Residue replacements in a nanobody against a SWIM-type domain-containing protein

The target is a bacterial SWIM-type domain-containing protein: MLTQPIPEVTSGDVDRVVRRDFPEEKHAEVLEILSVYGRESWQCGEDRVRLAALKLADGDVGKLRGEIDRAVLDYHGVISGAEYPGYAVEVGCCGLPMDDEHCEHAAHAKEVIDDDWRQYRVWLEG

The starting nanobody, numbered sequentially along its chain: QVKLEESGGGLVQAGRSLRLSCAASEHNPIILAMGWFRQAPGKERESVAVIRIANGETSYADSVKGRFTISRDNAKKTLYLQMNSLKPEDTAVYYCAADIYDEHYSVSWGQGTQVTVSS

Co-folded model of the target and the binder:
């Protein structure tokens, strides 16, 4: 029933965000850092994960390096934190499944998901 | 402030085995995932194996699948890498890494242990 939409993104979106969020002299370094993710067969969704890391980095090369290292270790947290931050705090923080009857935070899960999706689209297109 | 210490590296002949260990020196860290990475001279650091602590799911680099096994002793809070059928191309400094819950900035890294595989 409840689902978290998956952003449909491309390498073009990655390039645009790099140009938007980082000064030109940093672009080669940023692209090199991003290339660290996706080198192993289990590291799927390169463009999606790279955009998530870019969002969390907020224009800081050092934070970007940290987020890419984290993505290589466990990409789920990077994606969750960037795409659905409200869900992580309001619904997922109790440790119960999204549909679990005992999770009181799930009462407005759809609204939280919709808000998270909206904030991500705004960030991505801005 | 988690400190990770690797041990078990050394010089070994090709075809032989080594077991690497990584211990966390900080008490009661909430560890979400751990992994082994390696860096050979003149190369970039690369992922070797990862384990997600909550569900025990493991992932391996294609170059080590079937030869290396990552595991964790929950009682000792120690990460292991069993390296079988070692090859000269496995020669590298091996690093332990951990994703710690209280930090959302970067992975905590050990200082590394040298593994040298002779032909």
């Amino acid at each position: 029933m409840l689902t978290q939409p998956i952003p449909e993104v491309t390498s073009g979106d990655v390039d645009r965000v790099v140009r938007r969020d980082f000064p030109e002299e940093k672009h080669a370094e940023v692209l090199e850092i991003l290339s660290v993710y996706g080198r192993e067969s289990w590291q799927c969704g390169e463009d999606r994960v790279r955009l998530a890391a870019l969002k969390l980095a907020d224009g800081d090369v050092g934070k970007l390096r940290g987020e890419i290292d984290r993505a290589v270790l466990d990409y789920h947290g990077v994606i969750s934190g960037a795409e659905y931050p409200g869900y992580a705090v309001e619904v997922g923080c109790c440790g119960l499944p999204m549909d679990d009857e005992h999770c009181e935070h799930a009462a407005h899960a759809k609204e939280v998901i919709d808000d998270d999706w909206r904030q991500y689209r705004v960030w991505l297109e801005g | 402030q988690v400190k990770l210490e690797e041990s078990g590296g050394g010089l070994v002949q090709a075809g032989r085995s080594l077991r690497l260990s990584c211990a966390a020196s900080e008490h009661n860290p909430i560890i979400l995932a751990m992994g082994w990475f390696r860096q050979a001279p003149g190369k970039e650091r690369e992922s070797v194996a990862v384990i997600r602590i909550a569900n025990g799911e493991t992932s391996y680099a294609d170059s080590v699948k079937g030869r290396f096994t990552i595991s964790r002793d929950n009682a000792k809070k120690t990460l292991y890498l069993q390296m079988n059928s070692l090859k000269p191309e496995d020669t590298a400094v091996y690093y332990c890494a951990a994703d710690i819950y209280d930090e959302h900035y970067s992975v905590s890294w050990g200082q590394g242990t040298q593994v040298t595989v002779s032909s």

All structures and binding effects described here are predicted by computation, not measured.

The first design combines A54S, at a CDR2 position with no steady contact, and D99F in CDR3, where Asp99 rests against target Arg70 and Leu73. The pair is predicted to be severely damaging. No reliable binding pose emerges, perhaps because a bulky, uncharged ring suits Arg70 less than an acid does.

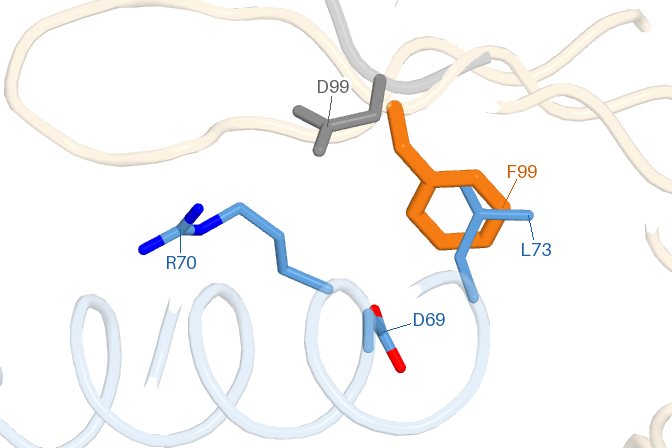
D99F overlaid on the parent's pose near Asp69, Arg70 and Leu73, with the old side chain gray, the new one orange and target residues blue. Only one of the repeated predictions is pictured each time, with dashes for its possible hydrogen bonds; the description keeps to bonds found in a majority of the models.

Next come G35E, S59A, S106L and V107Y. Gly35 grazes target Leu73, Ser59 lies against Trp42, Ser106 brushes Gly66, and Val107 packs against Asp69, Arg70 and Leu73. The prediction is that the set is highly damaging. The pose becomes uncertain; three side chains grow beside the target helix, so crowding is plausible.

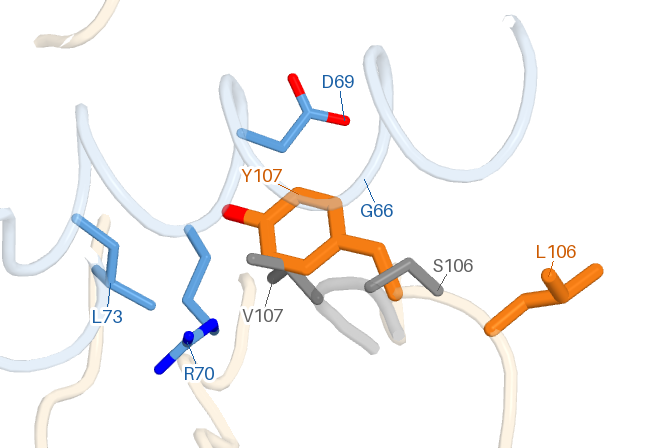
V107Y and S106L overlaid on the parent's pose near target Gly66, Asp69, Arg70 and Leu73.

R52Y replaces a CDR2 arginine that forms a salt bridge with target Asp74, while A98S alters a residue at the edge of Leu73. Together they are predicted to be damaging. The model cannot place this nanobody confidently, possibly because tyrosine lacks the charge to pair with Asp74.

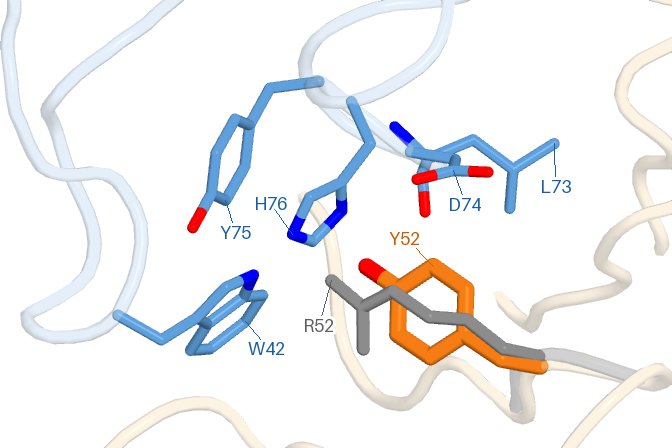
R52Y overlaid on the parent's pose near target Leu73, Asp74 and His76.

R52F changes the same arginine, alongside A98V, H104Y and S106R. Ala98 and Ser106 only skim the target, and His104 has no steady contact. This combination is predicted to be very damaging, with no dependable pose. Losing the positive charge at 52 is again one suspect among several.

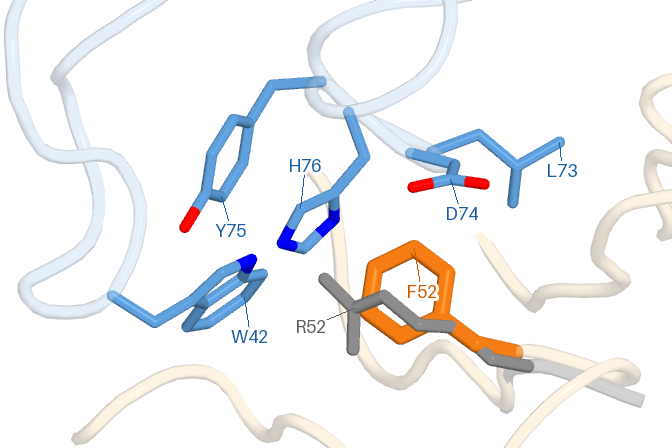
R52F overlaid on the parent's pose near target Leu73, Asp74 and His76.

S59M alone replaces the CDR2 serine against target Trp42. It is predicted to be strongly advantageous and becomes the parent. Met59 keeps that contact, while binder Asp62 loses a hydrogen bond to Ser41 and Asp99 no longer sits close to the like-charged Asp74. Methionine may cover the indole ring better here, or the benefit may come from a shifted pose.

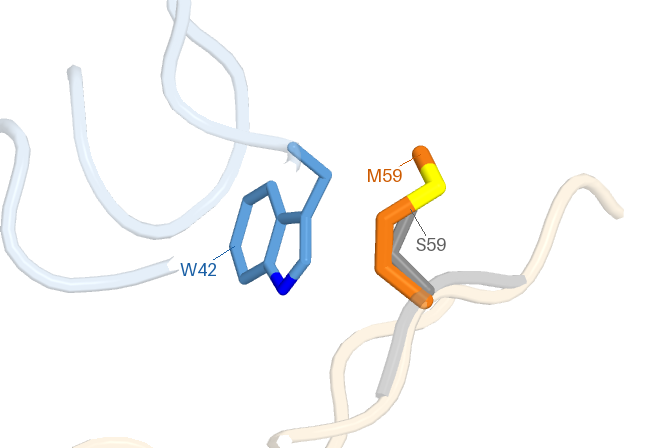
S59M beside target Trp42.

I30T, D99E, E103G and Y105H follow. Ile30 and Glu103 have no steady contacts; Asp99, now salt-bridged to target Arg70, and Tyr105 both lie against that arginine. The group is predicted to be advantageous, and all four carry forward. Glu99 keeps the bridge and also touches Asp74, despite their like charges, while His105 adds a hydrogen bond to Arg70. A better grip on Arg70 may help, though no replacement is isolated.

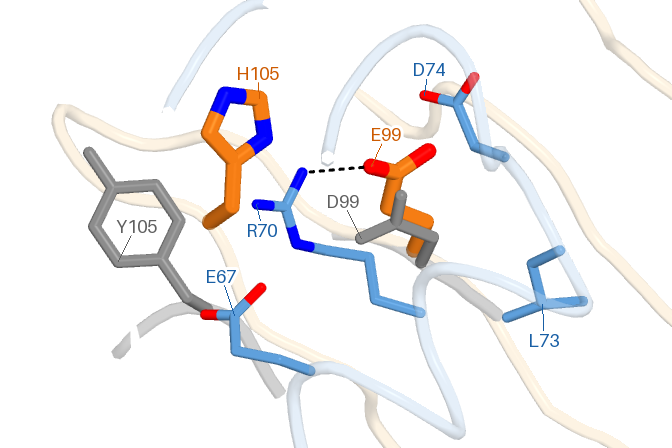
D99E and Y105H near target Arg70, Leu73 and Asp74.

V50P changes a CDR2 valine that packs against target Trp42 and Leu73. The replacement is predicted to be damaging. Proline keeps both contacts, and binder Arg52 even gains a hydrogen bond to His76, so contacts do not explain the result. Proline may strain the strand's backbone.

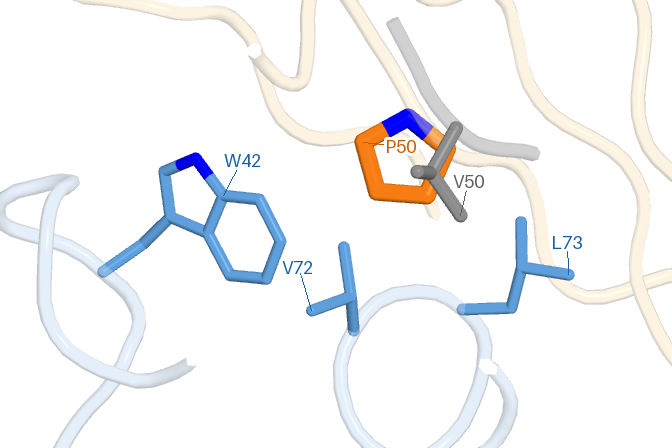
V50P near target Trp42, Val72 and Leu73.

H105S removes the histidine that touches and hydrogen-bonds to target Arg70. This is predicted to be tolerated, with no real change, and the parent stays. Serine still touches Arg70 without the hydrogen bond, which suggests that bond is dispensable.

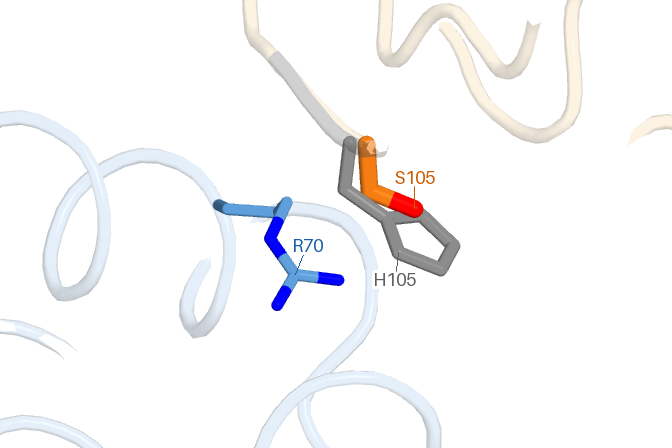
H105S beside target Arg70.

In CDR1, A33I enlarges an alanine resting on target Leu73. Predicted binding suffers greatly, making this a very damaging replacement. Ile33 reaches Asp74 as well as Leu73, but binder Val107 loses contact with Asp69. The branched side chain probably pushes the partners out of their close fit.

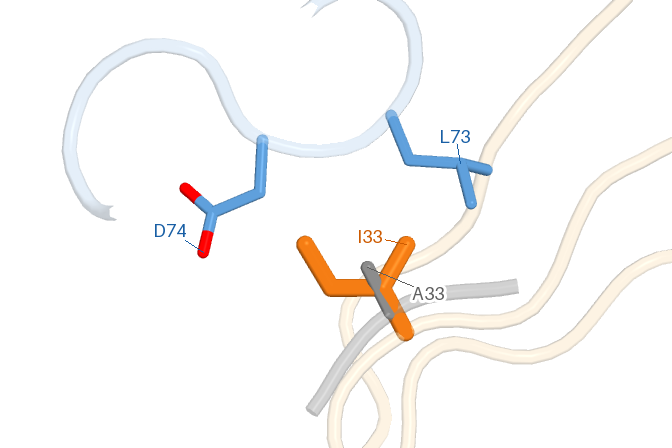
A33I near target Leu73 and Asp74.

M59S restores serine against target Trp42, and E99N replaces the glutamate that bridges to Arg70 and touches Asp74. The pair is predicted to be damaging. Ser59 still meets Trp42, and Asn99 touches Arg70 but cannot form a salt bridge. Either replacement could account for the decline.

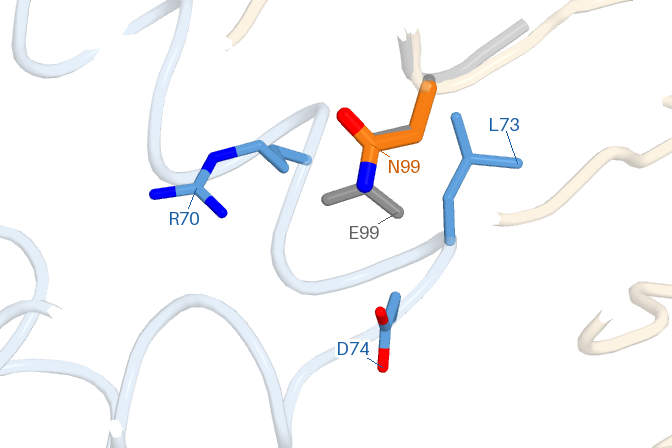
E99N near target Arg70, Leu73 and Asp74.

G35I and A98E enlarge two residues that make only glancing contact with target Leu73. They are predicted to be severely damaging, leaving no trustworthy pose. There may be too little room here, and burying a charge near leucine would be costly.

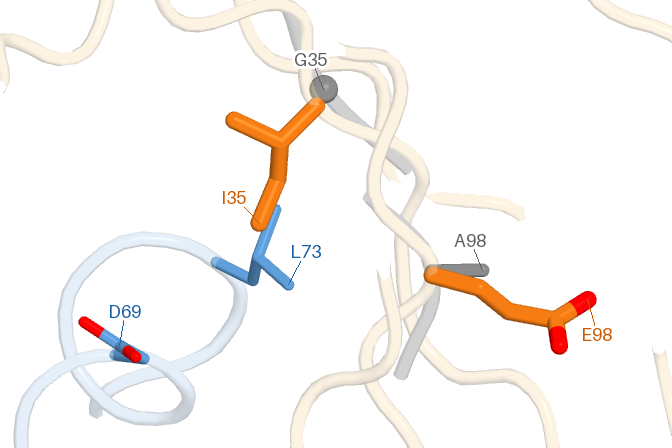
G35I and A98E overlaid on the parent's pose near target Asp69 and Leu73.

E99N and H105R change both the salt bridge partner and the hydrogen bond partner of target Arg70. The result is predicted to be highly damaging. No convincing pose remains, plausibly because Arg70 loses a neighboring negative charge and faces a positive one.

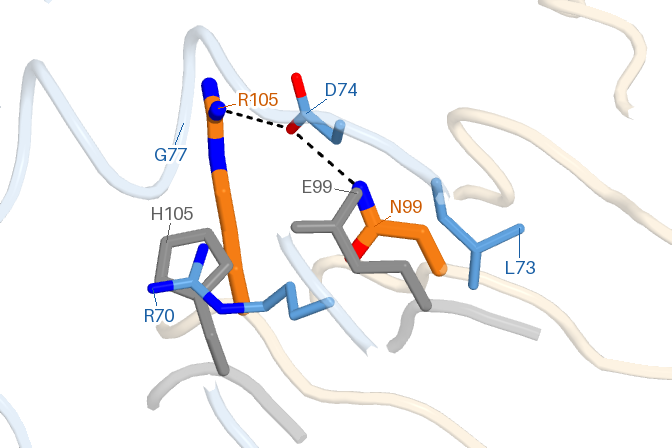
E99N and H105R overlaid on the parent's pose near target Arg70, Leu73 and Asp74.

L32V shortens a CDR1 residue that just brushes target Asp74. It is predicted to be tolerated, scoring about level with the parent, which is kept. Valine makes the same marginal contact, so little seems to depend on it.

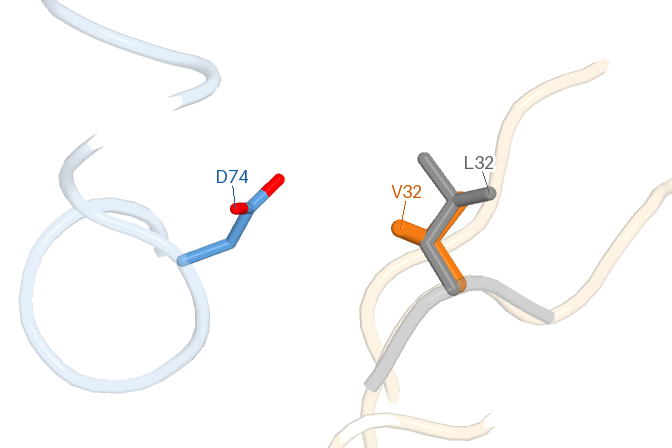
L32V beside target Asp74.

Another design joins L32N, R52Y, A97L and V107L. In the parent, Leu32 grazes target Asp74, Arg52 lightly touches Leu73, Asp74 and His76, Ala97 skims Leu73, and Val107 packs against Asp69, Arg70 and Leu73. The combination is predicted to be very damaging. Tyr52 hydrogen-bonds to the Leu73 backbone and Leu97 packs against that residue, but binder positions 33 and 107 lose it, and Glu44 loses its salt bridge to target Arg39. The new bulk may displace the original fit.

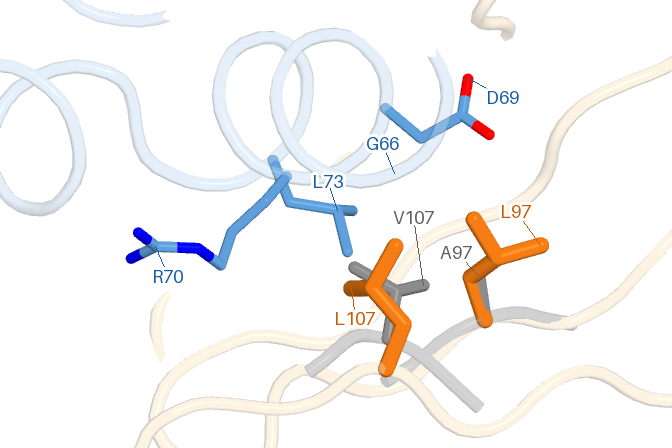
V107L and A97L near target Gly66, Asp69, Arg70 and Leu73.

A54S, at a position without steady contact, is now paired with M59S against target Trp42. This is predicted to be advantageous and becomes the parent. Ser54 stays clear of the target, Ser59 keeps Trp42, and binder Arg52 settles against His76, while Arg45 loses a bridge to Asp69. These contacts do not readily explain the gain. Methionine is apparently not essential in this context, and suspicion for the earlier losses with these replacements shifts toward D99F and E99N.

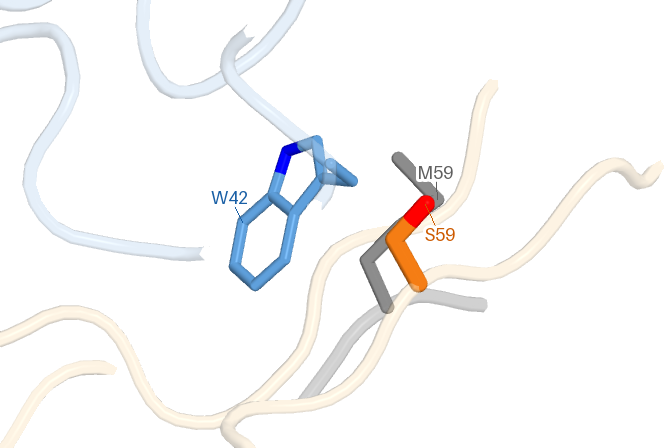
M59S beside target Trp42.

S59A removes the hydroxyl next to target Trp42, and A98V enlarges the alanine bordering Leu73. The two are predicted to be damaging. Both contacts persist, but binder Arg52 loses its salt bridge with Asp74 and His105 its hydrogen bond to Arg70. A small shift in the loops may be responsible.

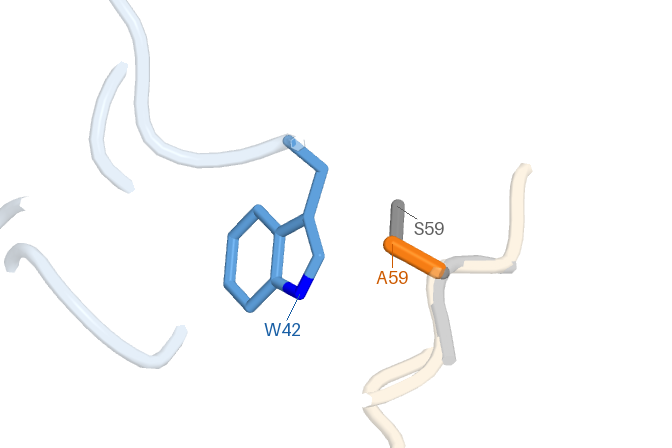
S59A beside target Trp42.

M34A and G35M change residues at the fringe of target Leu73, while E99N and H105W change the two polar partners of Arg70. The set is predicted to be severely damaging, and the pose is unresolved. Lost charge, added bulk or a disturbed nanobody core could each contribute.

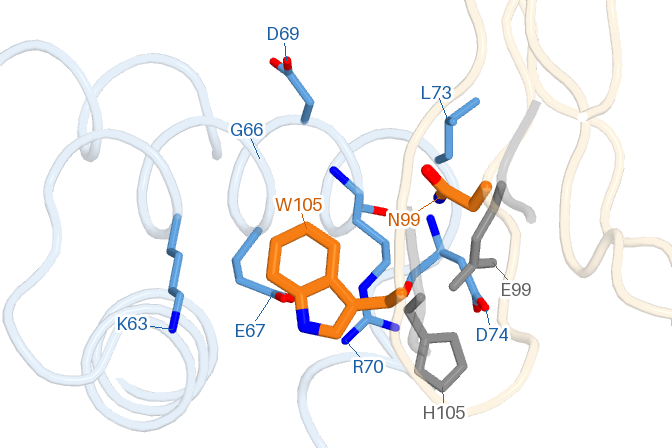
E99N and H105W overlaid on the parent's pose near target Asp69, Arg70, Leu73 and Asp74.

The best design overall is the parent made by A54S and M59S. It differs from the start by I30T, A54S, D99E, E103G and Y105H, has a confidently modelled interface, and is predicted to bind far better: QVKLEESGGGLVQAGRSLRLSCAASEHNPTILAMGWFRQAPGKERESVAVIRISNGETSYADSVKGRFTISRDNAKKTLYLQMNSLKPEDTAVYYCAAEIYDGHHSVSWGQGTQVTVSS

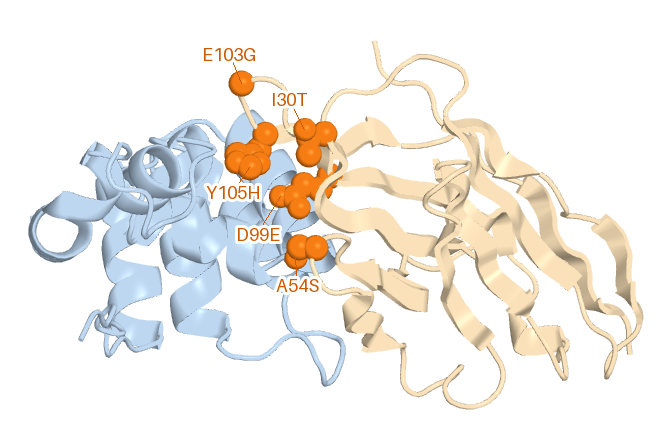
The final complex, with the target pale blue, the nanobody pale orange and side chains that differ from the start as orange spheres.

The predictions favor a snug, mostly nonpolar cradle for target Leu73, formed by binder Ala33, Phe37, Val50 and Val107. Target Trp42 lies against binder Ser47, Val50 and position 59, where serine or methionine can serve depending on context, and binder Trp109 covers Asp69. Around this center they favor complementary charges: an acid at binder 99 for target Arg70, Arg52 for Asp74, and Glu44 for Arg39. Histidine or serine suits position 105, and leucine or valine suits 32.

The replacements to avoid on their own evidence are isoleucine at 33 and proline at 50. Every design that removes the acid at 99, replaces Arg52 or enlarges residue 35, 98 or 107 also fares worse, although those replacements always come with others. The predictions therefore favor keeping the charge pairs and leaving room for Leu73.